# Side-chain swaps in a nanobody against a Sphingomonas CENP-V/GFA protein

The target is a CENP-V/GFA domain-containing protein from an unclassified Sphingomonas, possibly just one domain of it. The site spans strands, loops and short helical stretches, mixing aromatic and charged side chains.

Target sequence: MTSPLSGSCHCGAVRVTIPAAPEYINDCNCSLCMTRGAIWGYFPPAAVTVAGETRNYVRADLPDPSLATHWCAVCGTTTHWLALDPGYDRMGGNMRLFDPADYAAVEIRPVDGRSWEG

Starting nanobody: QVQLVESGGGLVQAGGSLRLSCAASGFTFSDYDMWWYRQAPGKEREWVAAISSLGRLTWYADSVKGRFTISRDNAKNTVYLQMNSLKPEDTAVYYCNVDLMIHGGPGDEYWGQGTQVTVSA

In silico complex, binder last:
Amino acid sequence: MTSPLSGSCHCGAVRVTIPAAPEYINDCNCSLCMTRGAIWGYFPPAAVTVAGETRNYVRADLPDPSLATHWCAVCGTTTHWLALDPGYDRMGGNMRLFDPADYAAVEIRPVDGRSWEG
Amino acid sequence: QVQLVESGGGLVQAGGSLRLSCAASGFTFSDYDMWWYRQAPGKEREWVAAISSLGRLTWYADSVKGRFTISRDNAKNTVYLQMNSLKPEDTAVYYCNVDLMIHGGPGDEYWGQGTQVTVSA
Repeated sequence: MTSPLSGSCHCGAVRVTIPAAPEYINDCNCSLCMTRGAIWGYFPPAAVTVAGETRNYVRADLPDPSLATHWCAVCGTTTHWLALDPGYDRMGGNMRLFDPADYAAVEIRPVDGRSWEG
Repeated sequence: QVQLVESGGGLVQAGGSLRLSCAASGFTFSDYDMWWYRQAPGKEREWVAAISSLGRLTWYADSVKGRFTISRDNAKNTVYLQMNSLKPEDTAVYYCNVDLMIHGGPGDEYWGQGTQVTVSA
């Protein structure tokens, strides 16, 4: 009985549709996630629709990066990340694209991504 | 230490059924989504099904929709894959998988050793 949720970047050019509110949201404190202002809900890519043009960034400072973060090509809002490994069937949606009411009851987990790398 | 142990594989005739189990330990099982993958000889590993941490959301690859059902019992730290209407192309080693998501993306992934499913014509 869940309904899809739709969110968008600031300018409306990119829309992200997820099948339901996630059961938890990761709030990562690494510099990339913090400076992008992103909080992540996780889904299989086949369950998520991303409409609109995005640009991406793969961390050049890592020897074996695992994902590309994406943002709206027009306004720069961070929208999602996709795994670089095609066998890793999970992606992250930036929950800030959605109305806060859509995830108000969802557990937010602070995660120490800053310490994970180092 | 994180451990995932699959069981329930075997040899079955086409049209038959099997139920796979994956017993998990070494982490708070109810906090994490769980995944099933499979790998046939000479092929890349492919995603089969996923279930959210509380079991409210399930997802399936197109090739198994309507035939396979993923479920979990958080009190027993176990995820299941009920496989019905099995076909020879379902023959593969089946793996359960978790990523503890200790940061914002992929980072702390664990796999079981796999259980063989063989479907004879």

All structures and binding outcomes here are computer predictions, not measurements. Numbering is sequential along each chain, with no antibody scheme, and residues belong to the nanobody unless assigned to the target. Each trial modifies the working design, the best one so far, and is compared with it.

## Trial 1: p.Leu54Thr + p.Met101Leu

Leu54 in CDR2 rests against target Glu23 and hydrogen-bonds to it through the backbone. Met101 in CDR3 lies against target Tyr42 and Arg90, with a backbone hydrogen bond to target Asn26.

The pair is computed to be neutral and is not kept. Thr54 still bonds to target Glu23, though Ser53 stops doing so, and Leu101 retains every partner but target Arg90. These similar-sized replacements probably preserve enough of the fit.

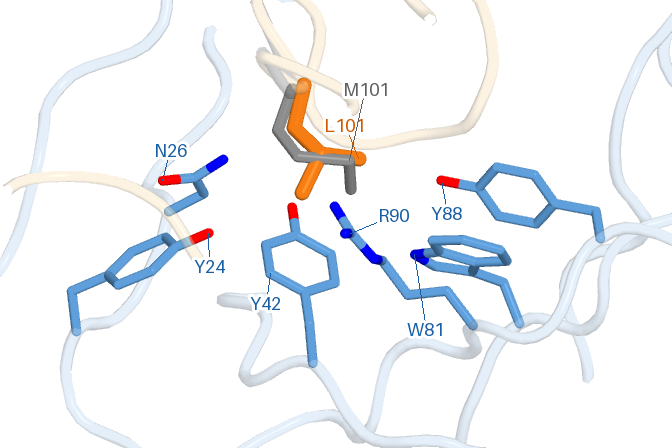
p.Met101Leu near target Asn26, Tyr42 and Arg90, with the old side chain gray, the new one orange and target residues blue. Throughout, dashed lines are the polar contacts of just the one model drawn; the discussion ignores those that don't recur across predictions.

## Trial 2: p.Tyr32Asn + p.Gly104Asp

Tyr32 in CDR1 only grazes target Arg109, while the backbone of Gly104 in CDR3 hydrogen-bonds to target Tyr42 and Trp81.

The computed effect is again neutral, so the working design stays. Asn32 has no steady partner, and Asp104 hydrogen-bonds to target Trp40, Tyr42 and Trp81. Met101 and His103 lose their backbone bonds to target Asn26, which may cancel that gain.

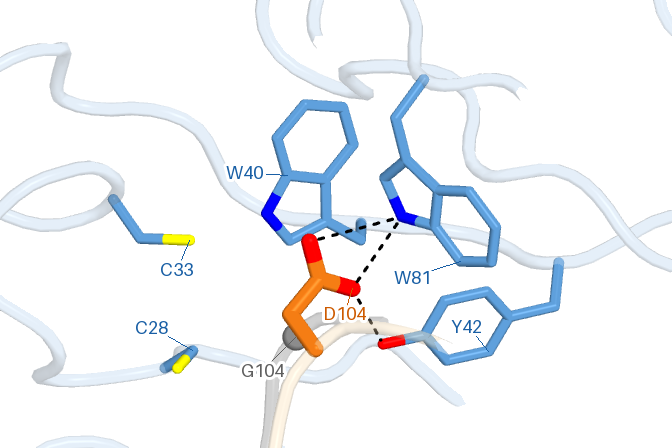
p.Gly104Asp among target Cys28, Cys33, Trp40, Tyr42 and Trp81.

## Trial 3: p.Ser53Asn

Ser53 in CDR2 hydrogen-bonds to target Glu23 through both side chain and backbone.

This swap is computed to be favorable and enters the working design. Asn53 itself hardly contacts the target, but Gly55 gains a backbone bond to target Glu23 and Leu57 settles against that glutamate. The benefit may come from how the whole loop sits.

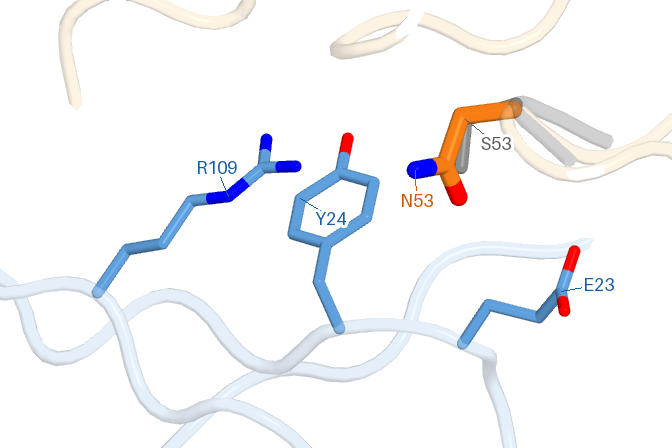
p.Ser53Asn beside target Glu23, Tyr24 and Arg109.

## Trial 4: p.Pro106Trp

Pro106 in CDR3 nestles against target Ser66, Leu67, Trp81 and Tyr88.

Tryptophan is computed to be strongly unfavorable and is dropped. It lies against target Leu62, Trp116 and Glu117 instead, and the backbone bonds of Met101 and Gly104 to target Asn26, Tyr42 and Trp81 disappear. Proline's compact, rigid ring probably both fits its patch and shapes the loop.

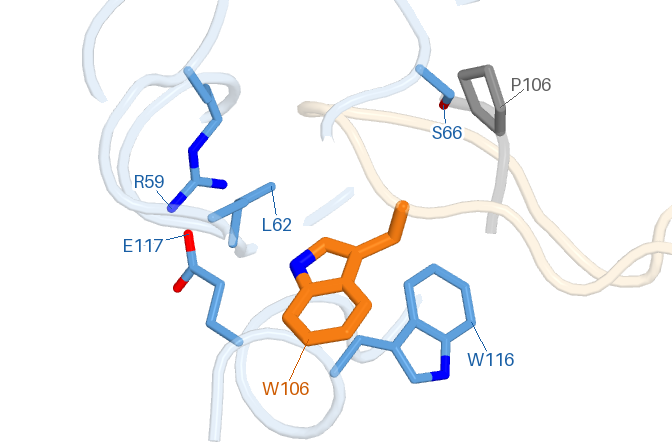
p.Pro106Trp with target Leu62, Ser66, Trp116 and Glu117, the old binder laid onto the new pose.

## Trial 5: p.Asp31Lys + p.Arg56Lys

Asp31 in CDR1 makes a salt bridge and a backbone hydrogen bond with target Arg109. Arg56 in CDR2 lies against target Glu23 and forms a salt bridge with it.

Together the swaps are computed to be highly unfavorable, and neither is kept. No reliable binding arrangement emerges. Lys31 would bring like charges together, whereas Lys56 preserves its position's charge, but this trial cannot separate their effects.

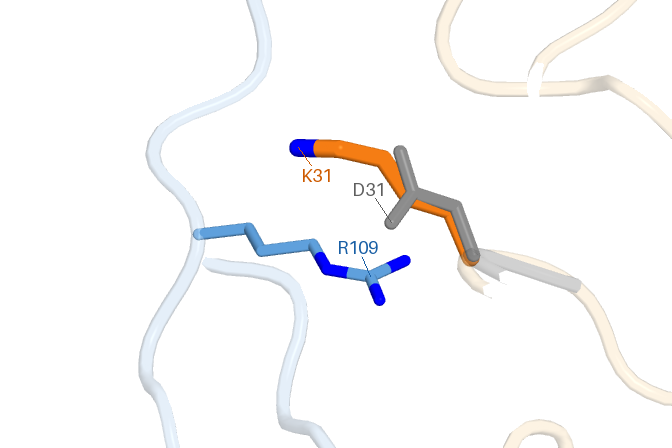
p.Asp31Lys near target Arg109, the variant laid onto the earlier design's pose.

## Trial 6: p.Asp33Glu + p.Asp99Glu

Asp33 in CDR1 just brushes target Tyr24 and Tyr42. Asp99 in CDR3 sits against target Tyr88 and Arg90, hydrogen-bonding to the tyrosine.

Lengthening both acids is computed to be very unfavorable, so the aspartates stay. Both glutamates form salt bridges with target Arg90, and Glu33 bonds to target Tyr24, while Glu109 leaves target Tyr88. Crowding of negative charges is possible, but the contacts do not explain so large a loss.

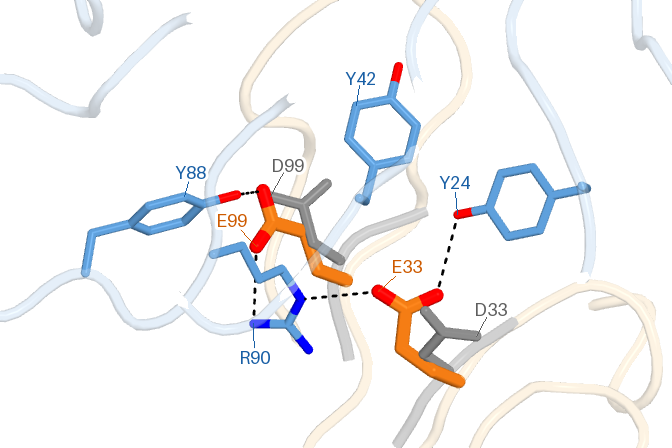
p.Asp33Glu + p.Asp99Glu with target Tyr24, Tyr42, Tyr88 and Arg90.

## Trial 7: p.Leu54Lys + p.His103Tyr

Leu54 contacts target Glu23. His103 in CDR3 leans on target Trp116 and makes a backbone bond to target Asn26.

This combination, computed to be strongly unfavorable, is discarded. Lys54 keeps leucine's contacts, but Tyr103 shifts to target Cys28, and Met101 and Ile102 lose their hold on target Asn26, Tyr42 and Trp116. The larger ring may displace CDR3, though the lysine could also contribute.

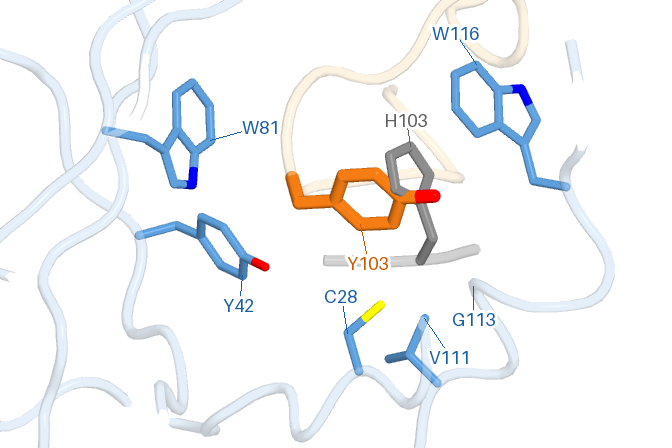
p.His103Tyr with target Cys28, Tyr42, Trp81 and Trp116, the old binder laid onto the new pose.

## Trial 8: p.Asp31Lys

This trial changes only Asp31, the salt-bridge partner of target Arg109.

Alone, the swap is computed to be highly unfavorable and is rejected. Again no dependable pose appears, plausibly because attraction to the arginine becomes repulsion. This swap could account for trial 5, leaving the effect of p.Arg56Lys unknown.

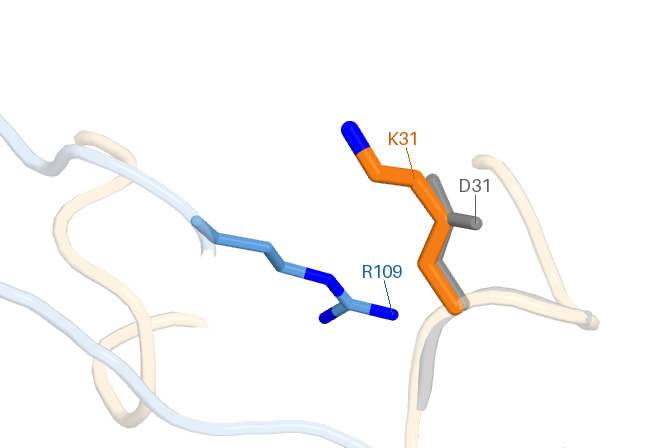
p.Asp31Lys facing target Arg109, the variant laid onto the earlier design's pose.

## Trial 9: p.Ser52Arg

Ser52 in CDR2 sits against target Glu23 and hydrogen-bonds to it.

Arginine here is computed to be very unfavorable, and serine stays. The complex has no trustworthy pose. Although the charge complements the glutamate, such a long side chain probably lacks room where serine fits.

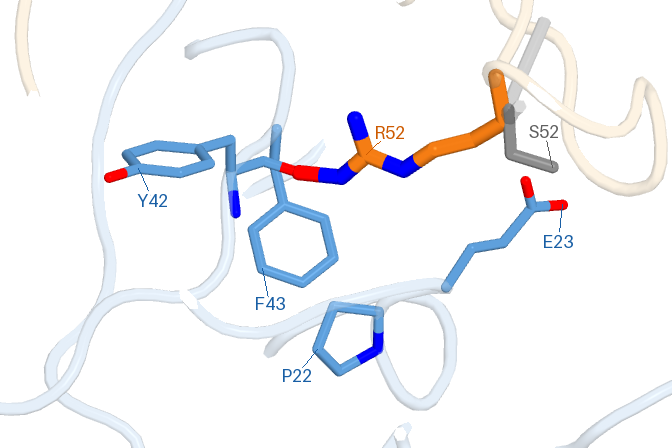
p.Ser52Arg near target Pro22, Glu23, Tyr42 and Phe43.

## Trial 10: p.Ala50Phe + p.Leu54Lys

Ala50 in CDR2 lightly touches target Pro44, and Leu54 has its backbone bond to target Glu23.

The computed result is strongly unfavorable, leaving the working design unchanged. Phe50 presses against target Pro44, Lys54 lacks the backbone bond, and Met101 and Gly104 lose theirs too. The phenyl ring may wedge the partners apart, but Lys54 appears in both this trial and trial 7, so it remains a suspect.

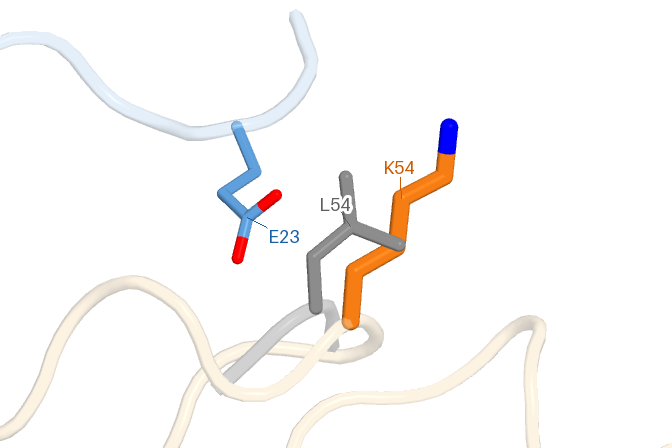
p.Leu54Lys beside target Glu23.

## Trial 11: p.Asn53Thr + p.Leu54His

Asn53 skims target Glu23, Tyr24 and Arg109, while Leu54 rests on and bonds to target Glu23.

The two swaps are computed to be favorable, and both join the working design. Thr53 now lies against target Tyr24. His54 keeps only the backbone bond to target Glu23, and Leu57 leaves that glutamate. Threonine's methyl group may suit the aromatic ring, but neither swap can take the credit alone.

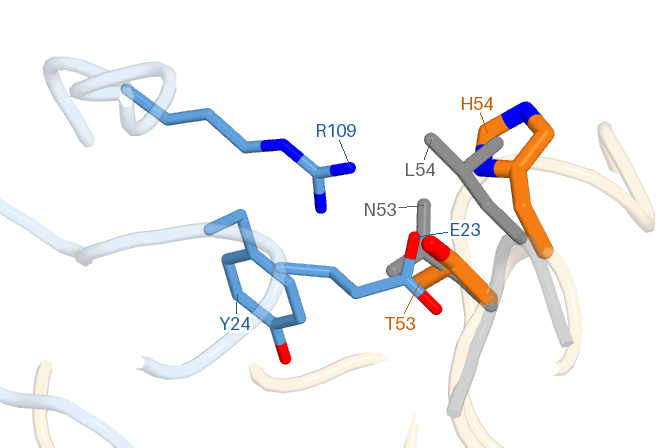
p.Asn53Thr + p.Leu54His with target Glu23, Tyr24 and Arg109.

## Trial 12: p.Leu57His + p.Ile102Val

Leu57 in CDR2 contacts target Ala20, and Ile102 in CDR3 lies against target Trp116.

This pair is computed to be unfavorable and is set aside. Both contacts survive, His57 adds a hydrogen bond to the backbone of target Ala21, and Thr53 adds one to target Glu23. Reduced hydrophobic surface might be the cost, though the contacts offer no clear explanation.

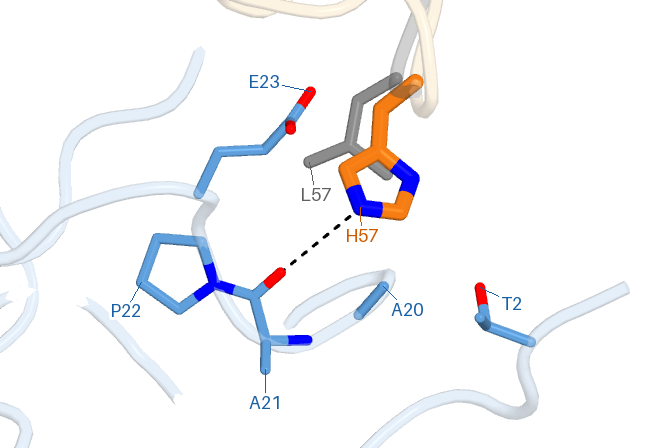
p.Leu57His near target Ala20, Ala21, Pro22 and Glu23.

## Trial 13: p.Gly105Arg

Gly105 in CDR3 makes only glancing contact with target Tyr42, Leu67 and Trp81.

Computed to be unfavorable, the swap is not carried forward. Arg105 reaches target Trp116, which Ile102 leaves, and comes close to target Arg59. Met101 and His103 also lose their bonds to target Asn26. Charge repulsion and added bulk probably both unsettle the loop.

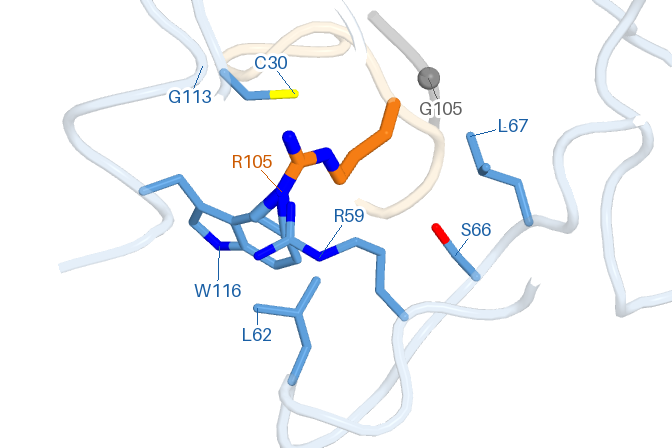
p.Gly105Arg near target Arg59, Leu67 and Trp116.

## Trial 14: p.Gly107Ile

Gly107 in CDR3 has only faint contact with target Trp116.

Isoleucine is computed to be very unfavorable, so glycine remains. Ile107 lies against target Ser66 and Tyr88, His103 gains contacts with target Cys28 and Trp40, and Gly55 and Arg56 lose backbone bonds to target Glu23. A branched residue may restrict the CDR3 turn enough to shift the whole nanobody.

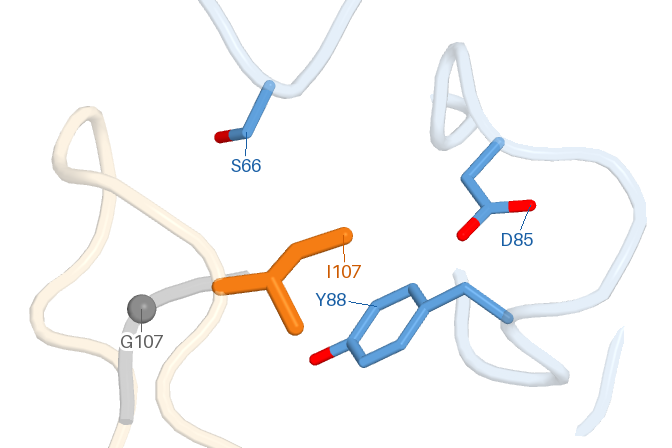
p.Gly107Ile with target Ser66, Asp85 and Tyr88, the old binder laid onto the new pose.

## Trial 15: p.Gly104Ser

Gly104 uses its backbone to hydrogen-bond with target Tyr42 and Trp81.

The change is computed to be unfavorable and is dropped. Ser104 loses those bonds and only brushes its surroundings, while Ile102 takes over backbone bonding to target Asn26 and Tyr42. A side chain here may disturb the loop without compensation unless it forms bonds of its own, as Asp104 does in trial 2.

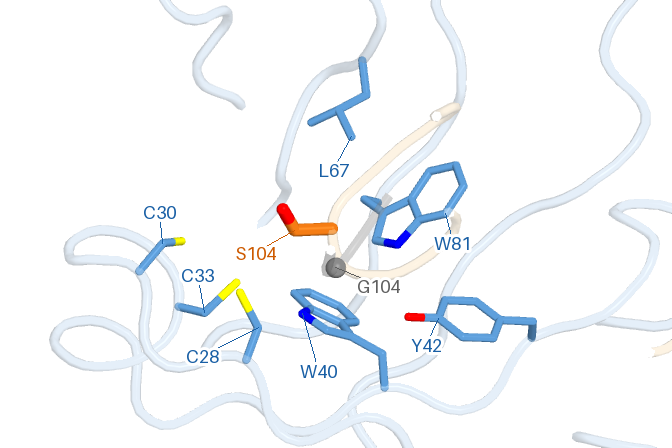
p.Gly104Ser among target Cys28, Trp40, Tyr42 and Trp81.

## Trial 16: p.Ile102Asn

Ile102 provides a hydrophobic contact with target Trp116.

Asparagine is computed to be unfavorable, and isoleucine stays. Asn102 leaves the tryptophan and scarcely reaches target Val111 and Asp112. The backbone bonds from His103 to target Asn26 and from Gly104 to target Trp81 also go. A polar amide is probably a poor substitute against the indole ring.

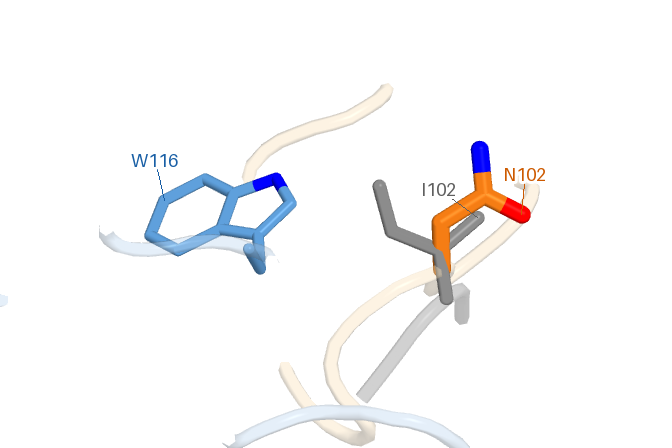
p.Ile102Asn beside target Trp116.

## The final design and what the target wants

The best design comes from trial 11 and differs from the start by p.Ser53Thr + p.Leu54His. It is computed to be far more favorable than the starting nanobody, with a confidently predicted interface.

Final nanobody: QVQLVESGGGLVQAGGSLRLSCAASGFTFSDYDMWWYRQAPGKEREWVAAISTHGRLTWYADSVKGRFTISRDNAKNTVYLQMNSLKPEDTAVYYCNVDLMIHGGPGDEYWGQGTQVTVSA

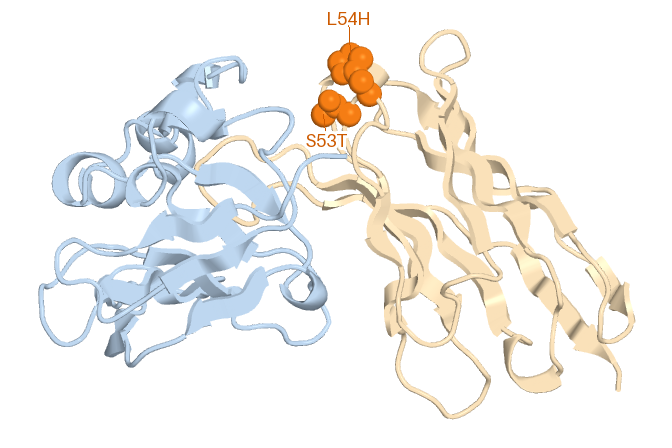
The whole final complex, with the target pale blue, the binder pale orange and side chains that differ from the start as orange spheres.

The predictions favor a CDR2 that holds target Glu23 through a small Ser52, a salt-bridging Arg56 and the backbone of residues 54 to 56, with Thr53 against target Tyr24. In CDR1 they favor acidic Asp31 near target Arg109, although the final model shows only its backbone bond. Trp35, Tyr37, Trp47 and Trp59, never varied, supply aromatic contacts around target Pro44, Asp89 and Arg90.

In CDR3, the predictions favor Asp99 against target Tyr88 and Arg90, hydrophobic Ile102 on target Trp116, compact Pro106, and glycines at 104, 105 and 107. These accompany the backbone bonds of Met101, His103 and Gly104 to target Asn26, Tyr42 and Trp81.

They argue against positive charge at 31, arginine at 52 or 105, and bulk at 106 or 107. Extra salt bridges and hydrogen bonds do not reliably improve predicted binding here, so judge a swap by how the surrounding loop sits as well as by its own contacts.